# Reshaping an antibody's interface with an archaeal TATA-box-binding protein

The starting design is an antibody Fv set against strands and adjoining loops of an archaeal TATA-box-binding protein. Every structure and effect described here is computed, and none comes from a measurement.

Target: MRKGGIKIKKDATVTVQNIVASINLGGRVQLEETARSLPRSMYEPEQFPGLIHRMLDPKTVILIFTSGKLVCTGAKTEKDVFRSVNNLHSTLEEKNLMIYD

Starting design: VH: QVQLQHSGGGLEQPGGSLRISCAASGFNILSYIMSWVRQAPGKGLQWVSTIYTIINVTHYADSVRGRFTVSRDTSKNMVYLQMNSLRVEDTALYYCVKALVAPDFWGQGTLVTVSS VL: DIQMTQSPATLSVSPGETVTLSCRASQSVDNDLAWYRHKAGQAPMILVSGASSRESGAPARFSGSGYGTEFTLTITSLQSEDFAVYYCLQSYQQPPTFGQGTKVEVK

Structure prediction before any mutation:
Amino acid sequence: MRKGGIKIKKDATVTVQNIVASINLGGRVQLEETARSLPRSMYEPEQFPGLIHRMLDPKTVILIFTSGKLVCTGAKTEKDVFRSVNNLHSTLEEKNLMIYD
Amino acid sequence: QVQLQHSGGGLEQPGGSLRISCAASGFNILSYIMSWVRQAPGKGLQWVSTIYTIINVTHYADSVRGRFTVSRDTSKNMVYLQMNSLRVEDTALYYCVKALVAPDFWGQGTLVTVSS
Amino acid sequence: DIQMTQSPATLSVSPGETVTLSCRASQSVDNDLAWYRHKAGQAPMILVSGASSRESGAPARFSGSGYGTEFTLTITSLQSEDFAVYYCLQSYQQPPTFGQGTKVEVK
């Protein structure tokens, strides 16, 4: 019979390091126009087919595809994922960068 | 805890090549943007290169484009800077940095000296 | 490229004093501005991001403010570890650019 023991320190903590989330905006995105009008945005389709956007608050990196798919990285909470996506979507609509068919 | 361990620095002649390395521990490099920042003797900080590790997208300062290549090895949790066609003005302390919005953790740096 | 200009170049002060460091951008960088402390022989340490958001691990005596082209870092009650070089960084537009630094030294 194998005897095993796991000793856990009394002050152990668990910290969420990073959340990666996939979201669909339900409309298409004009990537070239977005890259020209949003700061902290890069669109180099020869390297990567999506637009890379860095959001300062919440601290996240969002990959934006023409299809309206987003990949949100760097959030530490689900709340910050929703905040990031909502902030981006509002900005895209305000600037008329969304296409709804 | 988060650490960035440098290796591979040293002395080279102009026109030579050198590879410097950065080993990350305490986090996964795929979760962050990794960058190289340098400081020449008596000068300020200068951005050199960035890699978006999750999608392997790279960017370079104009002064190093075509001569330097940033890369990653996700299985070893490492970032590299391959420096070719070295010039005297590339002499600097090279920092590996972890970033999401801005560099928020810096390694101690490795010295690269280019002289005849 | 966006030029970042820090002032003063050097500041001679005593421990316990309150100081304000300035960073000016050649064009608007919105709030995409970070501050670093760089002590000799050590790696730079982030103090502030987003112009005014103090980073985890940065002492409460550090505060940043500004938007657009004019930014400040205020250090209240200077401690011995605060005698260092301070850099601002914009990441609003590629390439990211640092200011030339402000050296804070003991009087």

Antibody residues are marked HC (heavy chain) or LC (light chain) and numbered sequentially along each chain; unmarked residues are the target's.

HC Tyr52, HC Ile55 and HC Val57 cover a largely hydrophobic patch that includes Met42, Phe48, Ile52 and Leu63, while HC Leu100 and HC Val101 lie against Leu56, Lys59 and Val61. The light chain supplies charge, pairing LC Asp32 with Arg40 and Arg54, and LC Glu55 with Lys59. Each variant is compared with the baseline, the best design up to that point.

## 1. HC 55 and LC 91

What happens with leucine in place of HC Ile55 and asparagine in place of LC Ser91? The variant is predicted to bind worse. In CDR-H2, the isoleucine packs against Phe48, Ile52 and Leu63; in CDR-L3, the serine's backbone hydrogen-bonds to Arg54. Leucine's different branching might fit less well, but the variant has no reliable pose to check this against.

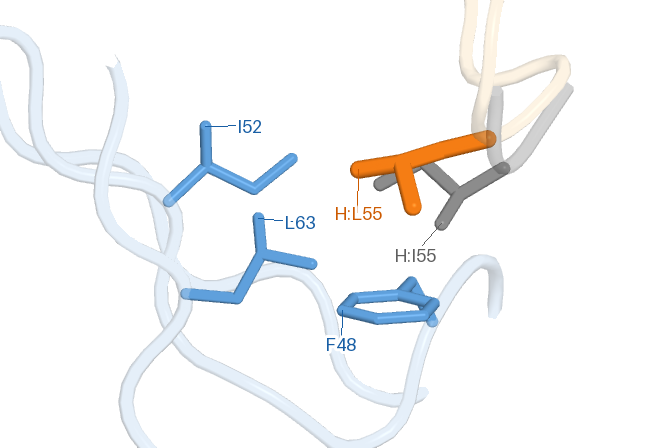
Leucine in place of HC Ile55 beside Phe48, Ile52 and Leu63, with the old side chain gray, the new one orange and the target's residues blue. Dashes in these pictures mark polar contacts in a single prediction; only those that persist from model to model count as bonds in the text.

## 2. HC 55 and LC 49

How about tyrosine in place of HC Ile55, with lysine in place of LC Ser49? This comes out far behind in the prediction, and its placement is uncertain. Tyrosine may crowd the hydrophobic patch. The framework serine hydrogen-bonds to Lys59, which could repel a second lysine.

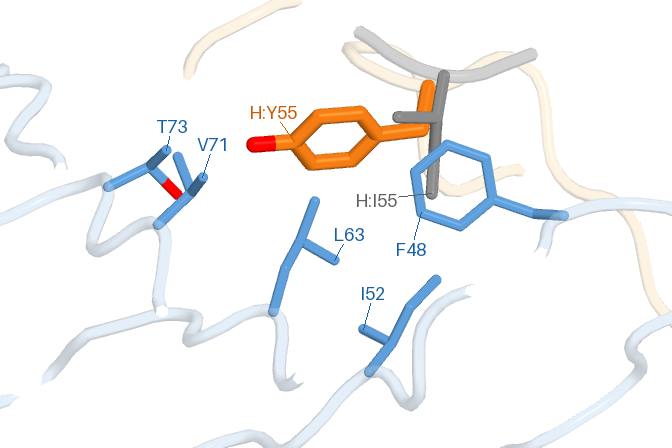
Tyrosine in place of HC Ile55, with Phe48, Ile52, Leu63, Val71 and Thr73.

## 3. HC 31 and HC 101

What follows from asparagine in place of HC Ser31 and methionine in place of HC Val101? They are predicted to impair binding severely. The CDR-H1 serine hydrogen-bonds to Asn18, and the CDR-H3 valine rests on Leu56 and Lys59 while its backbone bonds to Arg54. Both replacements are longer and may not fit, though no dependable complex emerges.

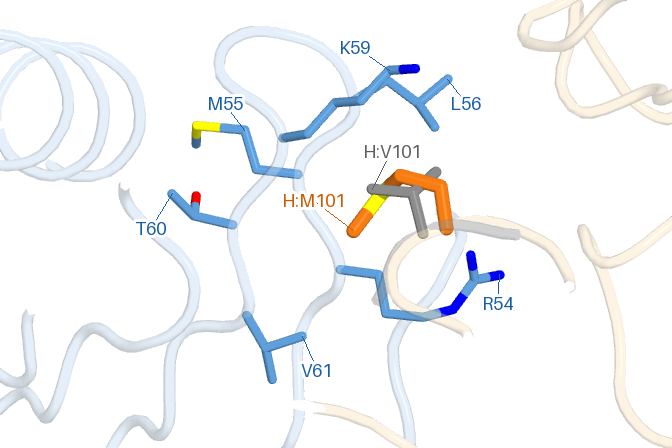
Methionine in place of HC Val101, with the target stretch around Arg54, Leu56 and Lys59.

## 4. LC 32 and LC 49

What of glutamine in place of LC Asp32 and threonine in place of LC Ser49? The pair is predicted to be strongly deleterious, leaving the binding mode unresolved. Glutamine cannot make the CDR-L1 aspartate's salt bridges to Arg40 and Arg54, and threonine adds a methyl beside Lys59. Their effects cannot be separated.

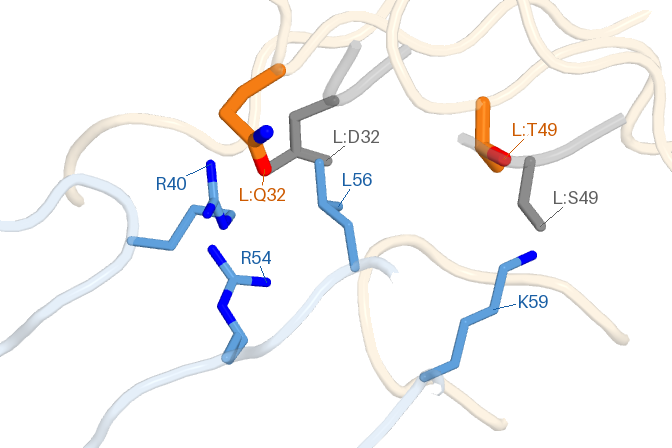
Glutamine in place of LC Asp32 and threonine in place of LC Ser49, with Arg40, Arg54, Leu56 and Lys59.

## 5. LC 32 and LC 94

And tyrosine in place of LC Asp32, with arginine in place of LC Gln94? This variant is predicted to bind better and becomes the baseline. Tyrosine gives up the salt bridges but still packs on Arg40 and Leu56, and it hydrogen-bonds to Arg40 and the Leu56 backbone. In CDR-L3, arginine keeps glutamine's contact with Met42 and adds a salt bridge to Glu44. These gains appear to outweigh the losses, which include a backbone bond between LC Tyr92 and Arg40.

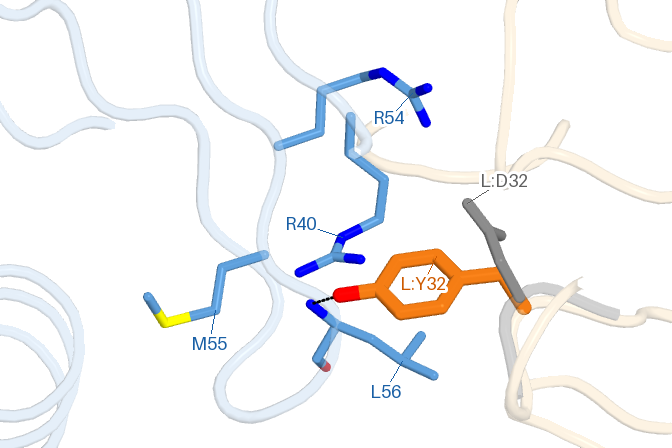
Tyrosine in place of LC Asp32, with Arg40, Arg54, Met55 and Leu56.

## 6. HC 52 and HC 57

How does CDR-H2 respond to lysine in place of HC Tyr52 and isoleucine in place of HC Val57? The variant falls far behind in the prediction, with no trustworthy pose. The tyrosine covers Met42 and Ile52, and the valine touches Gln47, Phe48 and Ile52. Putting a charge on this greasy surface is a plausible cost, as is isoleucine's extra bulk.

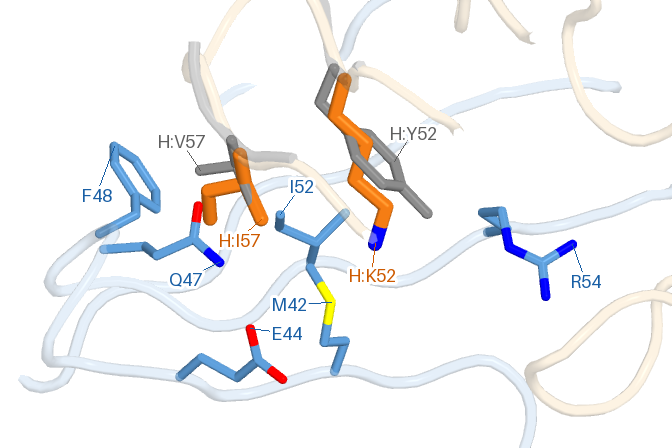
Lysine in place of HC Tyr52 and isoleucine in place of HC Val57, overlaid on the earlier pose near Met42, Phe48 and Ile52.

## 7. HC 55 and HC 56

What if serine stands in place of both HC Ile55 and HC Asn56? Binding is predicted to be much worse, and the docking is uncertain. The asparagine only grazes Gln47, so the likelier loss is isoleucine's cover of Phe48, Ile52 and Leu63, which a small polar side chain cannot supply.

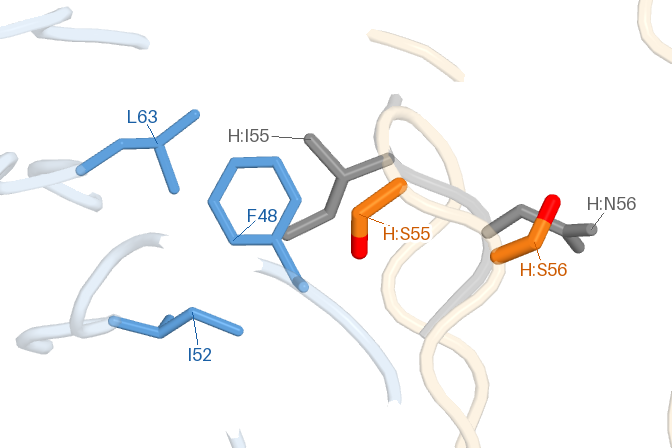
Serine in place of HC Ile55 and HC Asn56, overlaid on the earlier pose with Phe48, Ile52 and Leu63.

## 8. LC 32 and LC 92

What comes of histidine in place of LC Tyr32 and proline in place of LC Tyr92? They are predicted to be highly deleterious, and no clear pose results. Histidine may be too short for the first tyrosine's hydrogen bonds. Proline removes the ring lying on Pro39 and Arg40 and could also distort CDR-L3.

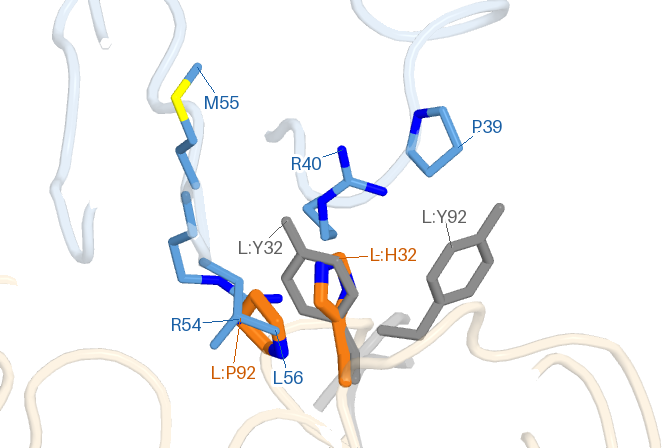
Histidine in place of LC Tyr32 and proline in place of LC Tyr92, overlaid on the earlier pose near Pro39, Arg40 and Leu56.

## 9. HC 33 and HC 54

What about valine in place of both HC Ile33 and HC Ile54? The variant comes out ahead in the prediction, and both mutations are kept. In CDR-H1, packing on Val61 dwindles to a light touch; in CDR-H2, a faint contact with Thr73 disappears. The contacts do not explain the gain.

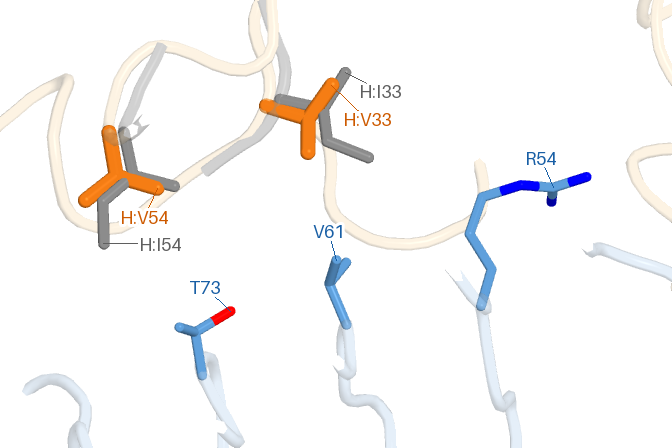
Valine in place of HC Ile33 and HC Ile54, with Arg54, Val61 and Thr73.

## 10. HC 103 and LC 91

What is the effect of glutamate in place of HC Pro103 and leucine in place of LC Ser91? They are predicted to impair binding greatly, without a settled pose. The proline has no lasting target contact but may hold CDR-H3 in shape. The serine bonds to Arg54 through its backbone, which leucine could in principle also do.

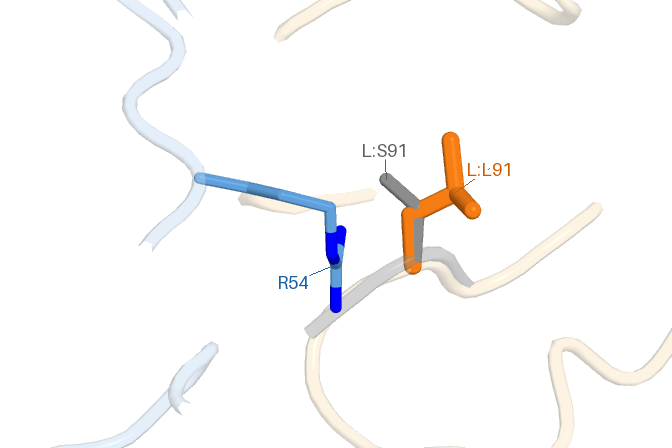
Leucine in place of LC Ser91, overlaid on the earlier pose beside Arg54.

## 11. HC 101 and LC 32

How does threonine in place of HC Val101 fare alongside aspartate in place of LC Tyr32? The variant is predicted to bind much worse. Threonine keeps the contact with Leu56 and gains a backbone bond to Arg54, but brings a hydroxyl to a nonpolar neighbor. Aspartate regains a salt bridge to Arg54 while losing tyrosine's hydrogen bonds, and LC Tyr92 slips off Arg40. Either mutation could be responsible.

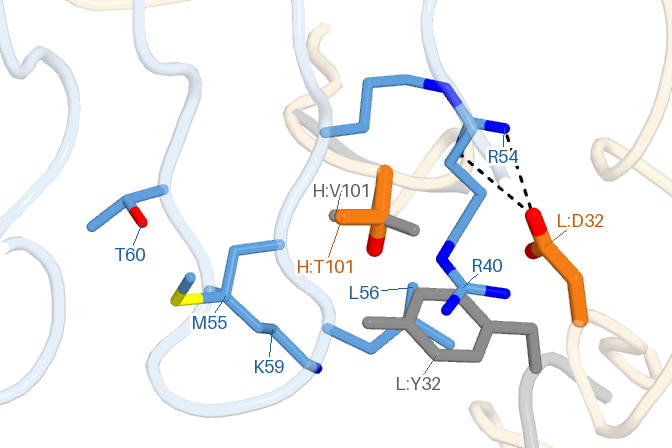
Aspartate in place of LC Tyr32 and threonine in place of HC Val101, with Arg40, Arg54, Leu56 and Lys59.

## 12. HC 54 and LC 32

What if isoleucine in place of HC Val54 accompanies aspartate in place of LC Tyr32? This lands far behind in the prediction. Isoleucine reaches Val20, and HC Val101 gains contacts with Arg54 and Lys59, while aspartate again trades tyrosine's hydrogen bonds for the Arg54 salt bridge. Added contacts evidently do not guarantee a better design.

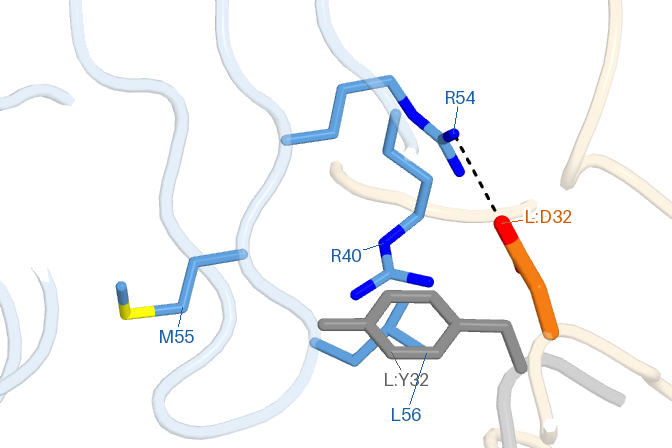
Aspartate in place of LC Tyr32, with Arg40, Arg54, Met55 and Leu56.

## 13. HC 54 and HC 103

And isoleucine in place of HC Val54, with glutamate in place of HC Pro103? The combination is predicted to be strongly deleterious. Neither original residue touches the target steadily, yet the complex becomes ill-defined. Both variants lacking this proline lose their pose, which suggests a structural role.

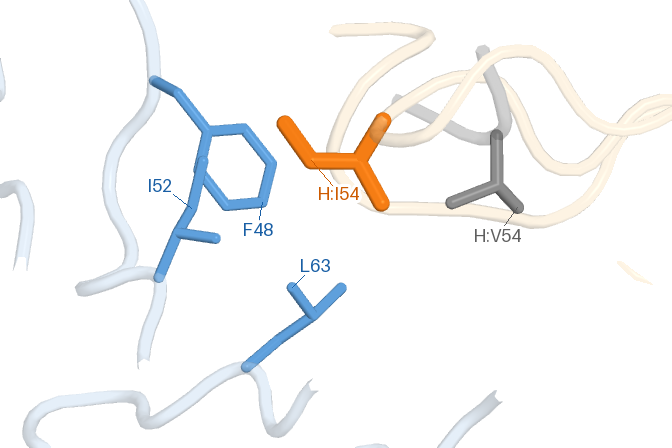
Isoleucine in place of HC Val54, with Phe48, Ile52 and Leu63.

## 14. LC 49 and LC 91

What do threonine in place of LC Ser49 and leucine in place of LC Ser91 do together? They are predicted to improve binding and enter the baseline. Threonine brushes Lys59 as serine does, and leucine preserves the backbone bond to Arg54. HC Val101 now packs on Arg54, while LC Tyr92 leaves Arg40; these shifts say little about the gain. The setbacks in variants 4 and 10 may therefore stem from the partner mutations.

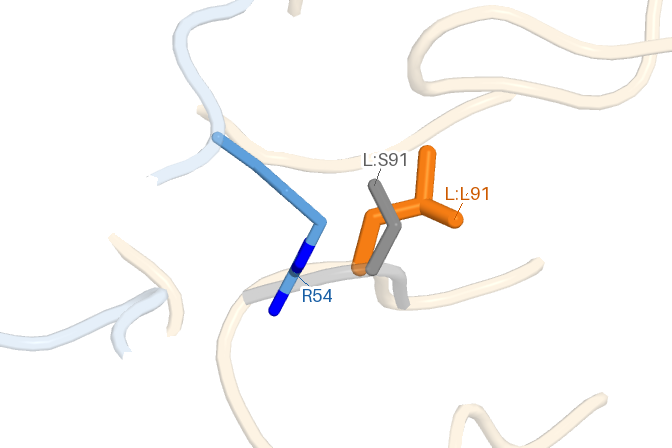
Leucine in place of LC Ser91, beside Arg54.

## 15. HC 101 and LC 32

On this baseline, what becomes of threonine in place of HC Val101 and aspartate in place of LC Tyr32? They are again predicted to impair binding sharply. Threonine touches Leu56 and Lys59 and bonds to Arg54 through its backbone. Aspartate pairs with Arg54, but tyrosine's hydrogen bonds and Met55 contact go, as does the backbone bond from LC Tyr92 to Arg40.

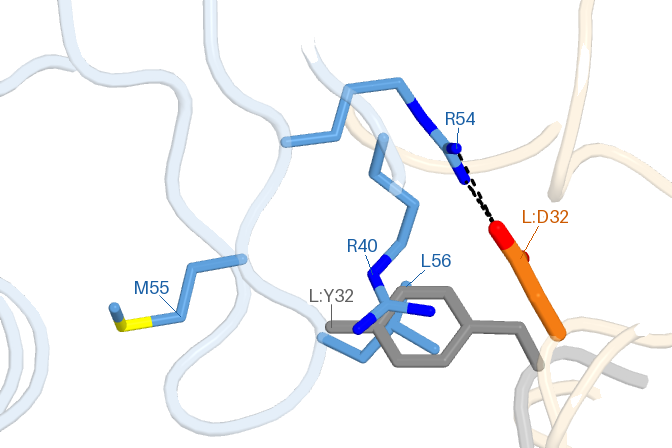
Aspartate in place of LC Tyr32, shown among Arg40, Arg54, Met55 and Leu56.

## 16. HC 54 and LC 49

What about isoleucine in place of HC Val54 and serine in place of LC Thr49? The variant comes out behind in the prediction. Isoleucine just reaches Thr73, and serine skims Lys59 much as threonine does, so the contacts offer no explanation. Every return to isoleucine here has lost ground, though always with a partner mutation.

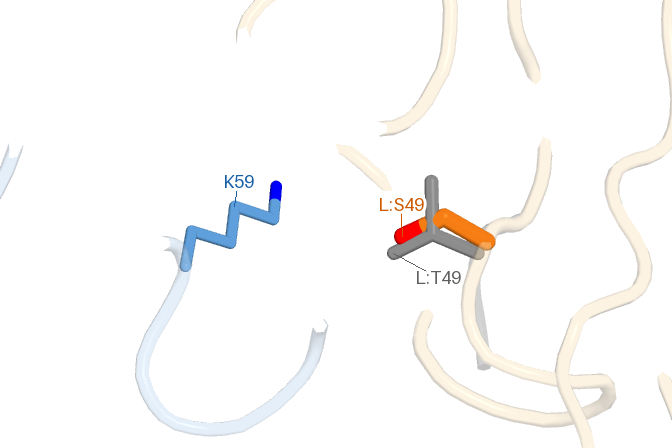
Serine in place of LC Thr49, beside Lys59.

## 17. HC 32 and LC 32

What happens with histidine in place of HC Tyr32 and aspartate in place of LC Tyr32? The pair is predicted to be beneficial and is carried forward. In CDR-H1, faint contacts with Gln17 and Lys76 give way to one with Asn18. Neighboring HC Ser31 swaps its backbone bond to Asn18 for one to Gly74, and HC Val54 settles on Thr73, although HC Val57 leaves Ile52. Aspartate packs on Arg40 and pairs with Arg54, to which the HC Val101 backbone now bonds. Since the same aspartate fares badly in variants 11, 12 and 15, its value probably depends on the accompanying mutations.

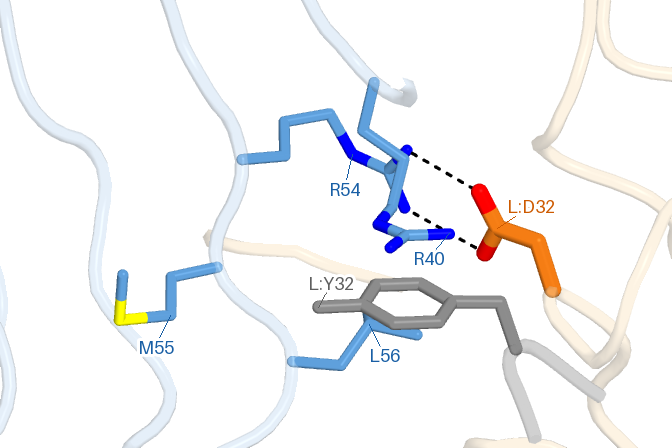
Aspartate in place of LC Tyr32, near Arg40, Arg54, Met55 and Leu56.

## What the target asks of a binder

Variant 17 is the best overall and is predicted to bind far better than the start, with a confidently modelled interface. It differs by HC His32, HC Val33, HC Val54, LC Thr49, LC Leu91 and LC Arg94.

Final design: VH: QVQLQHSGGGLEQPGGSLRISCAASGFNILSHVMSWVRQAPGKGLQWVSTIYTVINVTHYADSVRGRFTVSRDTSKNMVYLQMNSLRVEDTALYYCVKALVAPDFWGQGTLVTVSS VL: DIQMTQSPATLSVSPGETVTLSCRASQSVDNDLAWYRHKAGQAPMILVTGASSRESGAPARFSGSGYGTEFTLTITSLQSEDFAVYYCLQLYQRPPTFGQGTKVEVK

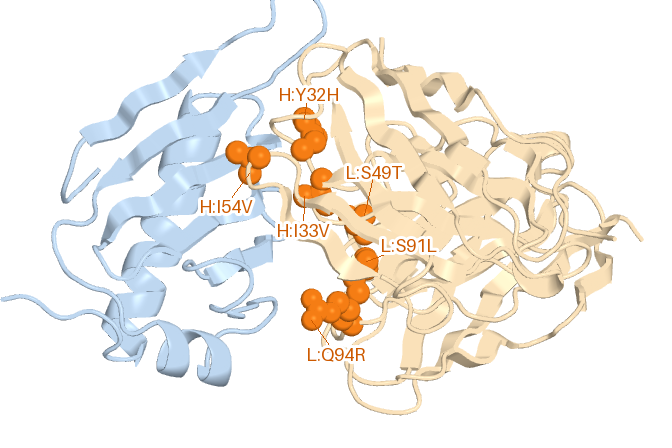
The final complex, with the target pale blue, the binder pale orange and side chains that differ from the start as orange spheres.

Mutations always come in pairs here, so single-position preferences are inferences. The predictions favor hydrophobic cover of the patch around Phe48 and Ile52, with aromatic HC Tyr52 and branched HC Ile55 and HC Val57. They also favor nonpolar HC Leu100 and HC Val101 against Val61, Leu56 and Lys59, and a small hydrogen-bonding HC Ser31 by Asn18.

Around that core they favor complementary charges: LC Arg94 for Glu44, LC Glu55 for Lys59 and LC Asp32 for Arg54, although tyrosine also serves at LC 32 in some backgrounds. Arg54 further takes backbone hydrogen bonds from HC Val101 and LC Leu91.

The changes to avoid, on these predictions, are replacing HC Ile55, HC Val101 or HC Pro103, adding charge over the hydrophobic patch, placing lysine beside Lys59, introducing proline at LC 92, and enlarging HC Val54.